# Fitting a nanobody to an ArsR/SmtB family transcription factor

How does a binder grip a surface where charged groups lie among small hydrophobic patches? This site, on an ArsR/SmtB family transcription factor from Actinomycetes, mixes aspartates and arginines with alanine, valine and exposed backbone. Covering the nonpolar parts risks stripping water from the polar ones, which then need new partners.

The target sequence: MVRRISIDERAELLPEPPVAELTLTTVLAALADPVRLTLLRVIADAGDGPIDCGDCAAAAPDITRSESTISHHYKVLRDAGITRTHKQGRHRIIEIRRGDVEARFPGLLDAVLAAPGPGA

The starting nanobody: QVQLVESGGGLVRTGGSLRLSCAASGSISSILYTKWYRQAPGLQREWIATIFPPGIIYYASSVEGRFTGSRENEETVYLYLNNLEPEDTAVYYCEVKDAYTWRSYWGQGTQVTVSS

Structure prediction before any mutation:
Amino acid sequence: MVRRISIDERAELLPEPPVAELTLTTVLAALADPVRLTLLRVIADAGDGPIDCGDCAAAAPDITRSESTISHHYKVLRDAGITRTHKQGRHRIIEIRRGDVEARFPGLLDAVLAAPGPGA
Amino acid sequence: QVQLVESGGGLVRTGGSLRLSCAASGSISSILYTKWYRQAPGLQREWIATIFPPGIIYYASSVEGRFTGSRENEETVYLYLNNLEPEDTAVYYCEVKDAYTWRSYWGQGTQVTVSS
Repeated sequence: MVRRISIDERAELLPEPPVAELTLTTVLAALADPVRLTLLRVIADAGDGPIDCGDCAAAAPDITRSESTISHHYKVLRDAGITRTHKQGRHRIIEIRRGDVEARFPGLLDAVLAAPGPGA
Repeated sequence: QVQLVESGGGLVRTGGSLRLSCAASGSISSILYTKWYRQAPGLQREWIATIFPPGIIYYASSVEGRFTGSRENEETVYLYLNNLEPEDTAVYYCEVKDAYTWRSYWGQGTQVTVSS
């Protein structure tokens, strides 16, 4: 079905905070949700690049399927500065802003992704 | 407890094909993904593909177009290796990650050897 995703140079970057404006409390609040943690895990583990938002949501349907507003979860992650989203035609392509989050909060993402999952 | 078994490896000539399988046994309530890796002697382990339960698959560029993953069912995935080259010689491993606990399970690997 799916392949590697590359971002077209004409893709539209959705609004996001500059790295200097990321705050710990906002980042932690964005991570304090089992659906968003699962989405983050999928984005981190899909491969070596960005992933289609639809693919990401579909990858864990038992955890994400009950959410009528999955786009809200993506927005919370984006507004917190944890993820970056490009709109490319009718597709939305998402990736973790790993460099930016690491620069502001050294070790935070690694600790979150190394922790037992939300159902543990 | 969960056990993973890879199978389907073997010796083939350049240009040949193989089908690898990764079968999970035991109680897995929900699988987030199955990943394939390979490791050639003296090299670092290389990610090959990630297979999500609904059949969504992402591939490493090194194998794109030659390898195809598929999900047979909740416990079993395949990796079809086509147009094999000697450089594909490696032990191939699968990893399964639990969707809720994020615990990872690994198999012992299956050897693929491609002769010229």

Residues are numbered sequentially along each chain, not by an antibody scheme. All structures and effects on binding here are computed rather than measured, so they may be mistaken.

At the outset, the nanobody's CDR1 faces target Arg41, Val42 and Asp45. CDR2 spreads from target Ala46 toward Asp55 and the N-terminus, while CDR3 reaches from target Leu37 to the C-terminal tail. Each mutant is compared with the baseline, the best design up to that point.

## 1. What happens when two tyrosines give way to smaller residues?

Tyr33Thr/Tyr100Leu comes out level with the baseline in the prediction. In CDR1, Thr33 still rests against target Asp45 but lacks the tyrosine's hydrogen bond to it. In CDR3, Leu100 only grazes the target's tail, where Tyr100 touched Ile63 and shared a backbone hydrogen bond with Gly119. Neither ring seems essential, though new packing around target Asp45 and Ala46 may compensate.

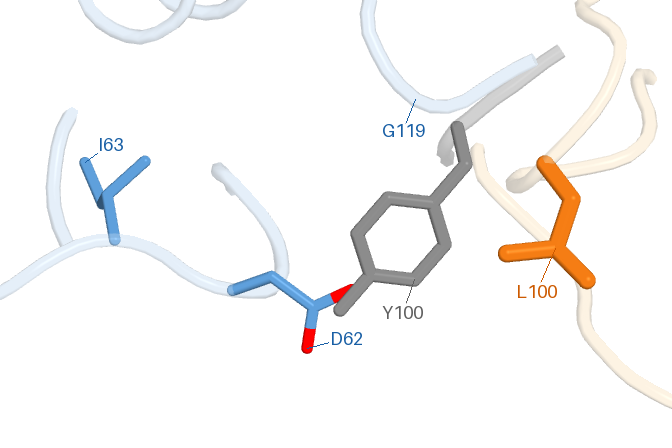
Tyr100Leu near target Asp62, Ile63 and Gly119, with the old side chain gray, the new one orange and target residues blue. Each close-up shows one of several predicted models, with close polar atoms joined by dashes; the discussion ignores those that don't recur across predictions.

## 2. How do two aspartates fare at the edge of the interface?

Gly55Asp/Ala99Asp scores far below the baseline, and the model finds no reliable docking. The original residues, in CDR2 and CDR3, only brush target Met1 and Ile63, respectively. Added negative charge may be unwelcome on an aspartate-rich surface, or CDR2 may need glycine's flexibility; the pair leaves the cause open.

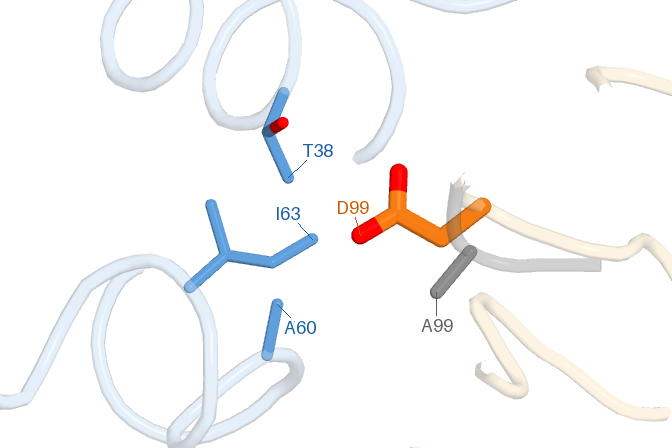
Ala99Asp laid onto the earlier design's pose, near target Thr38, Ala60 and Ile63.

## 3. What comes of changing two neighbours in CDR3?

With Ala99Thr/Tyr100Leu, the modelled interface deteriorates. Thr99 reaches target Pro61, but Leu100 gives up the tyrosine's contact with target Ile63 and its backbone bond to Gly119. Binder Thr101 and Trp102 also slip off target Ala120 and Leu113. A looser hold on the tail may outweigh the few contacts gained.

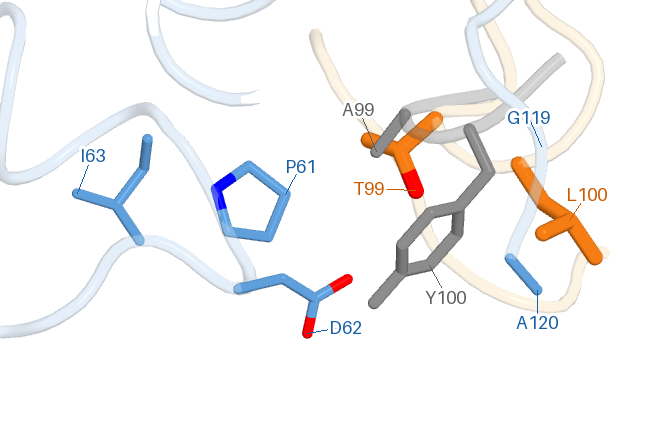
Ala99Thr/Tyr100Leu beside target Pro61, Asp62, Ile63, Gly119 and Ala120.

## 4. Does it matter which basic residue sits at position 97?

Lys97Arg leaves the prediction essentially unchanged. The CDR3 lysine lies against target Arg41, close to a charge like its own. Arginine keeps that awkward neighbour and adds a salt bridge to target Asp45, while binder Thr101 loses touch with target Ala120. A new salt bridge does not automatically bring a net gain.

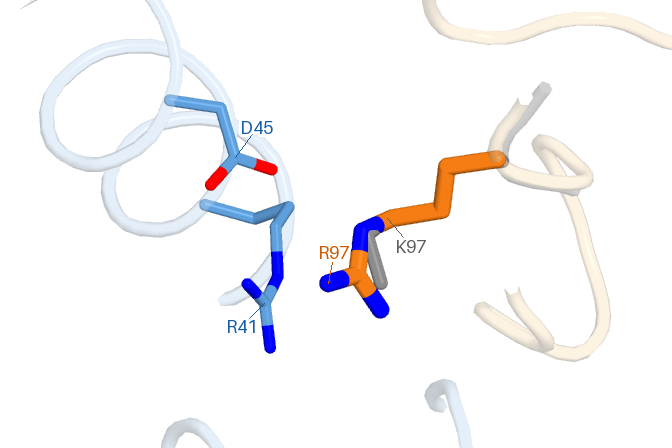
Lys97Arg beside target Arg41 and Asp45.

## 5. What does threonine at position 99 do alone?

Ala99Thr scores about the same as the baseline. Like alanine, threonine makes only glancing contact with target Ile63, so its extra methyl and hydroxyl have little to do. The setback in mutant 3 therefore seems to involve Leu100, perhaps through the combination.

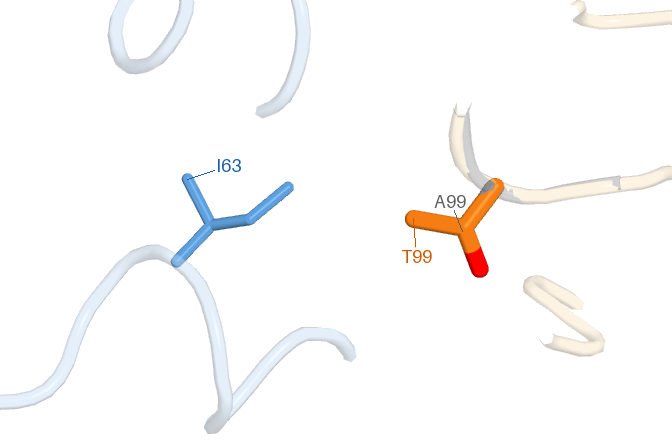
Ala99Thr next to target Ile63.

## 6. How does CDR2 respond to replacing a proline and a tyrosine?

Pro54Leu/Tyr58Asn comes out far behind in the prediction, with no dependable placement on the target. Binder Pro54 lay against target Ala58 and Ala59. Binder Tyr58 contacted target Arg3, Ile5, Ile51 and Asp55, and hydrogen-bonded to Asp55 and the Asp52 backbone. Asparagine is probably too short for that job, but losing proline's rigidity could also contribute.

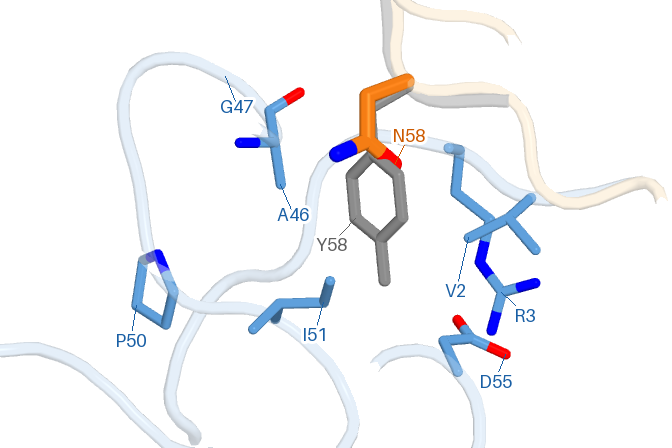
Tyr58Asn laid onto the earlier design's pose, near target Arg3, Ile51 and Asp55.

## 7. What is the hydroxyl of Tyr58 worth?

Tyr58Phe scores far below the baseline and yields no trustworthy complex. Phenylalanine retains the ring that lay against target Ile5 and Ile51, but has no hydroxyl to offer target Asp55 or the Asp52 backbone. Since only an oxygen is removed, tyrosine's hydrogen bonding appears central to anchoring CDR2.

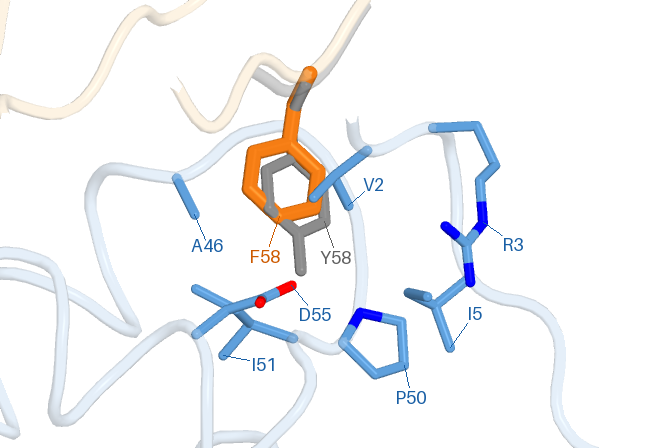
Tyr58Phe laid onto the earlier design's pose, near target Ile5, Ile51 and Asp55.

## 8. Are phenylalanine and isoleucine interchangeable at position 52?

Under Phe52Ile the modelled interface deteriorates sharply, and the docking becomes uncertain. The CDR2 phenylalanine spans target Val42, Ala46 and Ala59, a patch of small nonpolar side chains. Isoleucine is also hydrophobic, but is shorter and branches near the backbone, so it probably cannot cover them as a flat ring does.

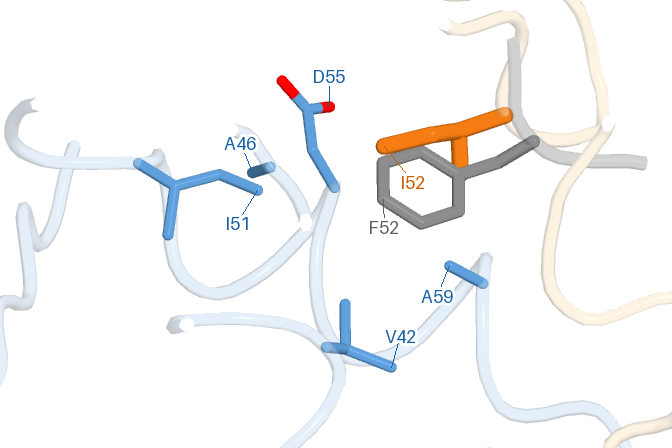
Phe52Ile among target Val42, Ala46 and Ala59.

## 9. What does Arg97 do alongside a threonine in CDR2?

For Ile57Thr/Lys97Arg, the prediction hardly moves. Binder Ile57 only skimmed target Val2 and Arg3, whereas Thr57 forms a backbone-to-backbone hydrogen bond with Arg3. Arg97 again bridges to target Asp45, and binder Thr101 again leaves target Ala120. The starting design remains the baseline.

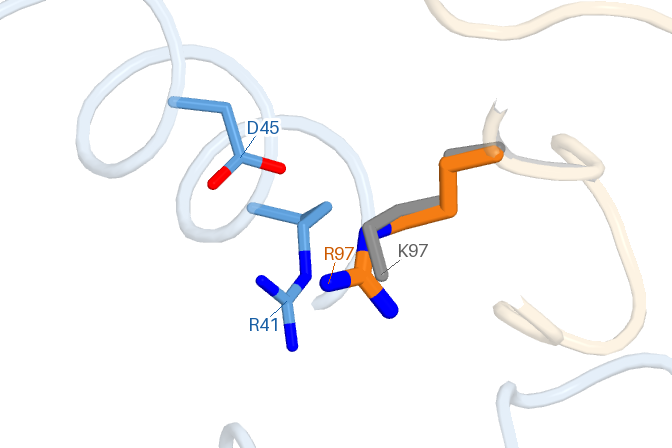
Lys97Arg with target Arg41 and Asp45.

## 10. How does arginine perform in place of Tyr58?

Tyr58Arg comes out behind in the prediction. Arginine hydrogen-bonds to the backbone of target Asp48 and Pro50, abandoning the tyrosine's packing and its bonds to target Asp52 and Asp55. Binder Thr50 also loses hold of target Ala46. A long polar side chain can apparently find other partners, but they do not replace the ring and hydroxyl together.

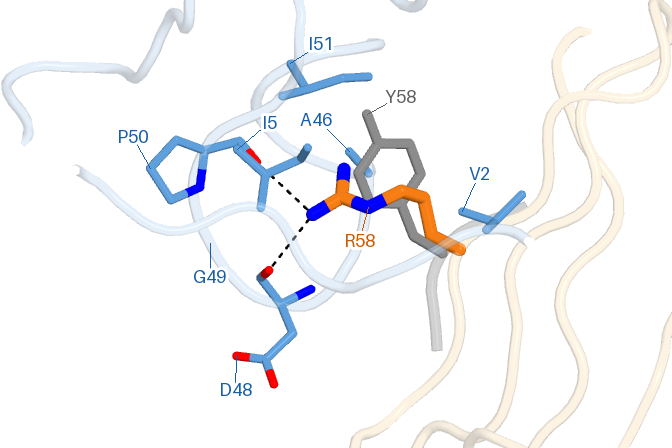
Tyr58Arg near target Ile5, Asp48, Pro50 and Ile51.

## 11. Does the size of the ring at position 102 matter?

Trp102Tyr scores below the baseline. The CDR3 tryptophan touches target Leu37, Arg41, Leu113, Gly117 and Pro118, linking a helix with the tail. Tyrosine keeps only Arg41, to which it adds a hydrogen bond, and binder Tyr33 and Lys35 lose hydrogen bonds to target Asp45. Broad nonpolar coverage seems more valuable here than an extra polar contact.

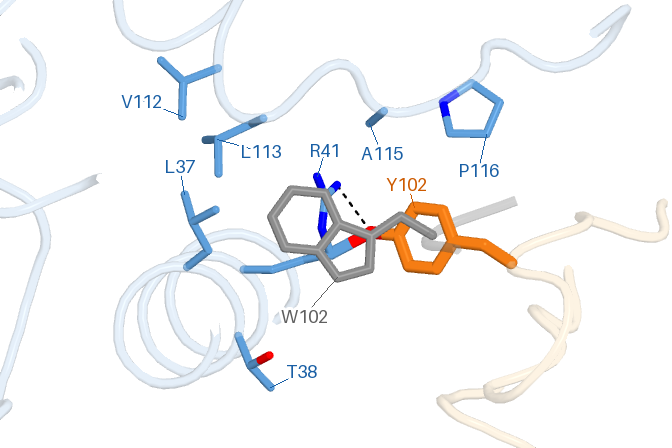
Trp102Tyr near target Leu37, Thr38, Arg41 and Leu113.

## 12. What follows when CDR2 sheds two hydroxyls?

Thr50Gly/Tyr58Phe falls far behind in the prediction, leaving no credible arrangement of the two proteins. Binder Thr50 hydrogen-bonded to the backbone of target Asp45 and Ala46, and glycine has no side chain to offer. However, Tyr58Phe alone has a similar effect, so this mutant cannot reveal what Thr50 is worth.

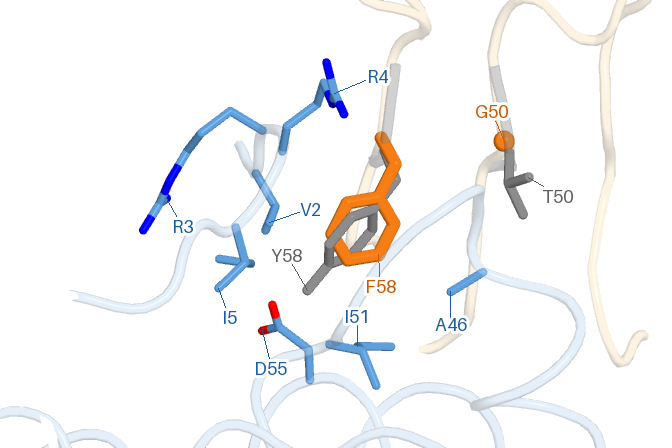
Thr50Gly/Tyr58Phe laid onto the earlier design's pose, near target Ala46, Ile51 and Asp55.

## 13. What about valine at 33 with threonine at 57?

With Tyr33Val/Ile57Thr, the modelled interface improves, and both mutations enter the new baseline. Val33 stays against target Asp45 without the tyrosine's hydrogen bond, while Thr57, like isoleucine, only brushes the target's N-terminus.

Elsewhere, binder Phe52 and Lys97 gain contact with target Asp45, and binder Leu32 reaches target Pro61. Binder Lys35 and Thr50 each lose a hydrogen bond to the target backbone, and Tyr100 leaves target Ile63. Removing the ring may let neighbours close in, but Thr33 brought no gain in mutant 1, and neither mutation is tested alone.

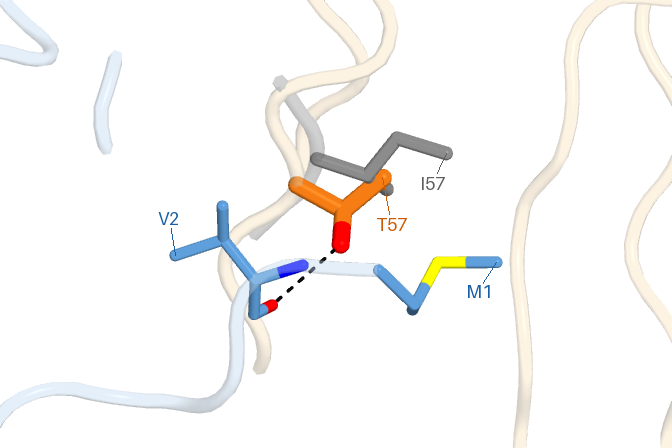
Ile57Thr beside target Met1 and Val2.

## 14. How does Arg97 behave in this setting?

Lys97Arg now comes out ahead in the prediction and joins the baseline. Lysine already touched target Arg41 and Asp45; arginine keeps both and adds the salt bridge to Asp45, although binder Leu32 leaves target Arg41 and Trp47 leaves target Asp48. The same bridge gave no benefit in mutants 4 and 9, both of which had Tyr33. Valine may give it better surroundings, though the contacts do not establish this.

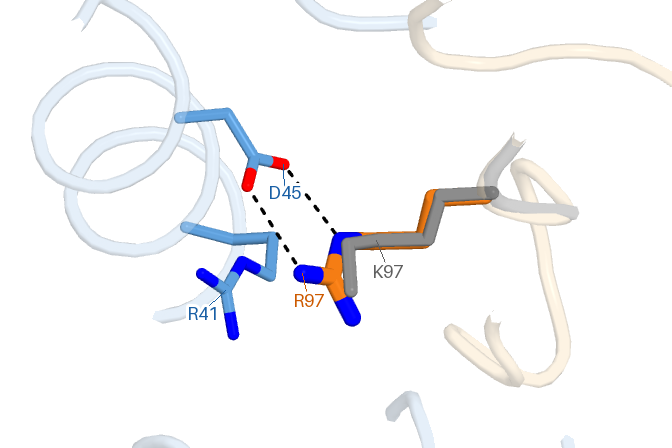
Lys97Arg alongside target Arg41 and Asp45.

## 15. What does leucine at position 100 do by itself?

Tyr100Leu scores on a par with the baseline and is not carried forward. In this background, the tyrosine hydrogen-bonds to target Asp62. Leucine gives that up but makes a backbone-to-backbone bond with target Gly119, apparently an even trade.

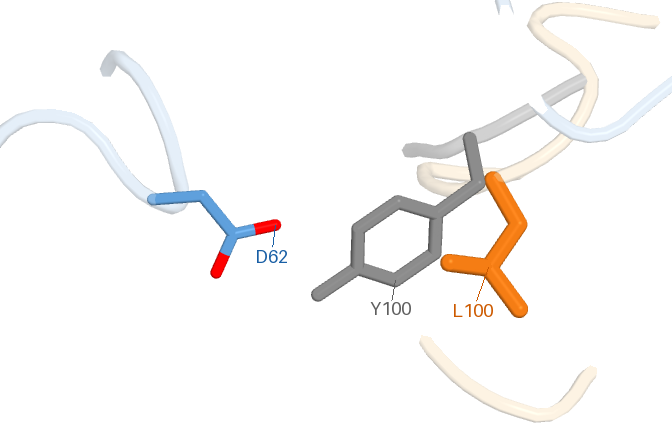
Tyr100Leu near target Asp62.

## 16. How does a nonpolar residue fare at position 35?

The modelled interface deteriorates severely with Lys35Leu, and no convincing docking emerges. Binder Lys35, in CDR1, lay against target Asp45 and formed a salt bridge with it. Leucine would cover that carboxylate without balancing its charge, a likely reason for the loss. Binder Arg97 does not appear to be enough by itself.

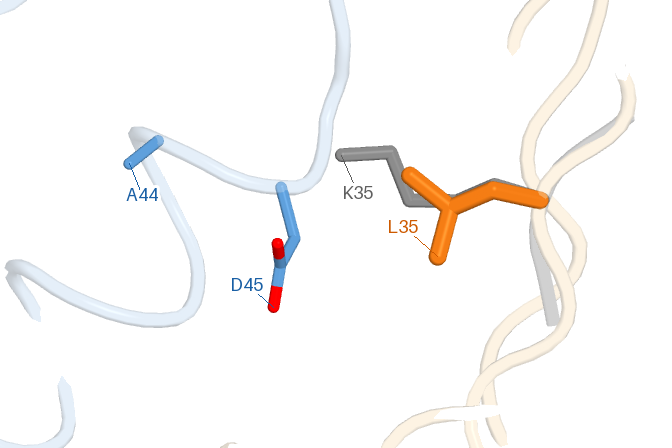
Lys35Leu laid onto the earlier design's pose, beside target Ala44 and Asp45.

## 17. What do larger side chains bring to positions 33 and 56?

Val33Arg/Ile56Tyr scores far below the baseline. Arg33 adds a salt bridge to target Asp45, and Tyr56 extends isoleucine's contact with target Asp55 to Met1 and Ala58. Binder Leu32 and Trp102 lose target Pro61 and Thr38, but the contacts do not account for so large a drop. Crowding another positive charge near binder Lys35 and Arg97 is one possibility; the bulk of Tyr56 is another.

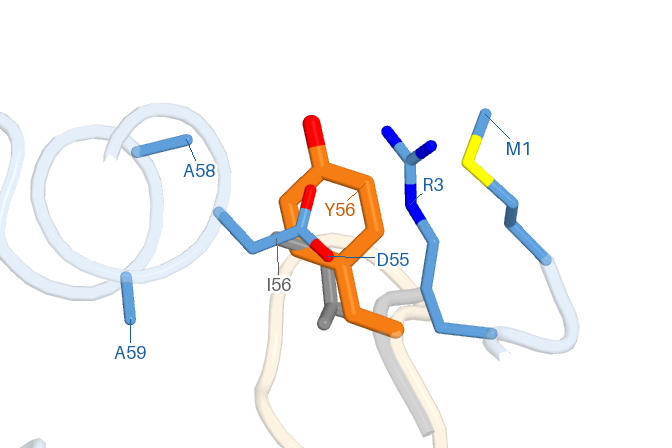
Ile56Tyr among target Met1, Arg3, Asp55 and Ala58.

## 18. What happens with long side chains at the rim?

Gly55Arg/Thr101Met neither gains nor loses appreciably in the prediction, so the baseline stands. Binder Gly55 had no lasting contact, whereas Arg55 makes a hydrogen bond involving backbone with target Arg3. Met101 preserves threonine's backbone bond to target Gly117 and also touches Ala120. The loss of a salt bridge between binder Glu64 and target Arg4 may offset these additions.

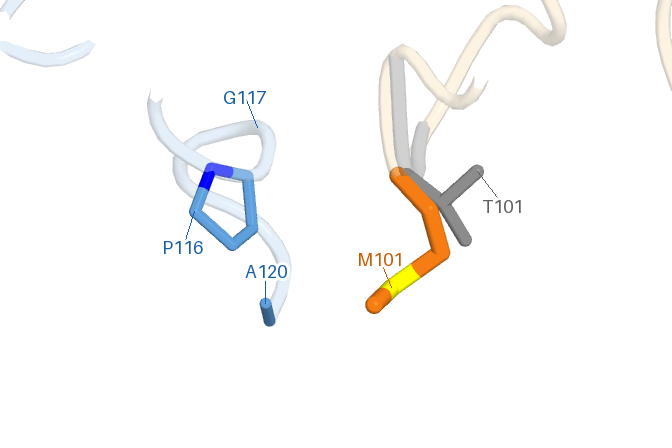
Thr101Met beside target Pro116, Gly117 and Ala120.

## What does this target want from a binder?

The best design is mutant 14, carrying Tyr33Val/Ile57Thr/Lys97Arg. It comes out far ahead of the start in the prediction, with a confidently modelled interface.

Its sequence: QVQLVESGGGLVRTGGSLRLSCAASGSISSILVTKWYRQAPGLQREWIATIFPPGITYYASSVEGRFTGSRENEETVYLYLNNLEPEDTAVYYCEVRDAYTWRSYWGQGTQVTVSS

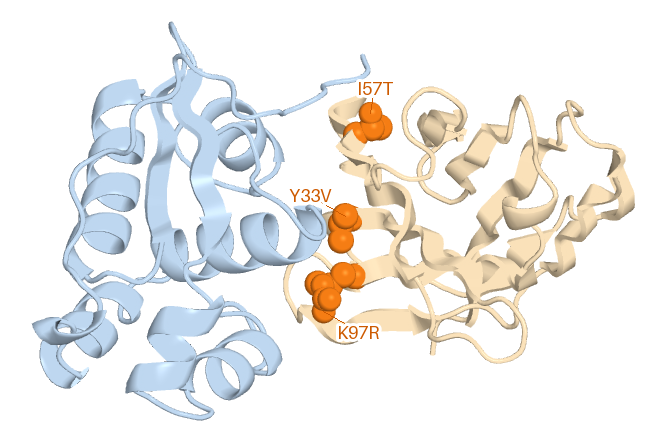
The whole final complex, with the target pale blue, the binder pale orange and the side chains that differ from the start as orange spheres.

The predictions favor aromatic side chains at three binder positions, each with its own job. Phe52 covers the nonpolar patch of target Val42, Ala46 and Ala59. Tyr58 sets its ring against target Ile5 and Ile51 while hydrogen-bonding to Asp55 and the Asp52 backbone. Trp102 supplies a broad surface from target Leu37 and Arg41 to the tail.

Around target Asp45, they favor positive charge from binder Lys35, with Arg97 as a second partner once Val33 and Thr57 are in place. Binder positions 55, 57 and 99 to 101 look more forgiving, though extra contacts there are no guarantee of improvement.

They argue against shrinking the three aromatics, removing the Tyr58 hydroxyl or making position 35 nonpolar. They also disfavor three binder combinations whose members cannot be blamed separately: Asp55 with Asp99, Thr99 with Leu100, and Arg33 with Tyr56.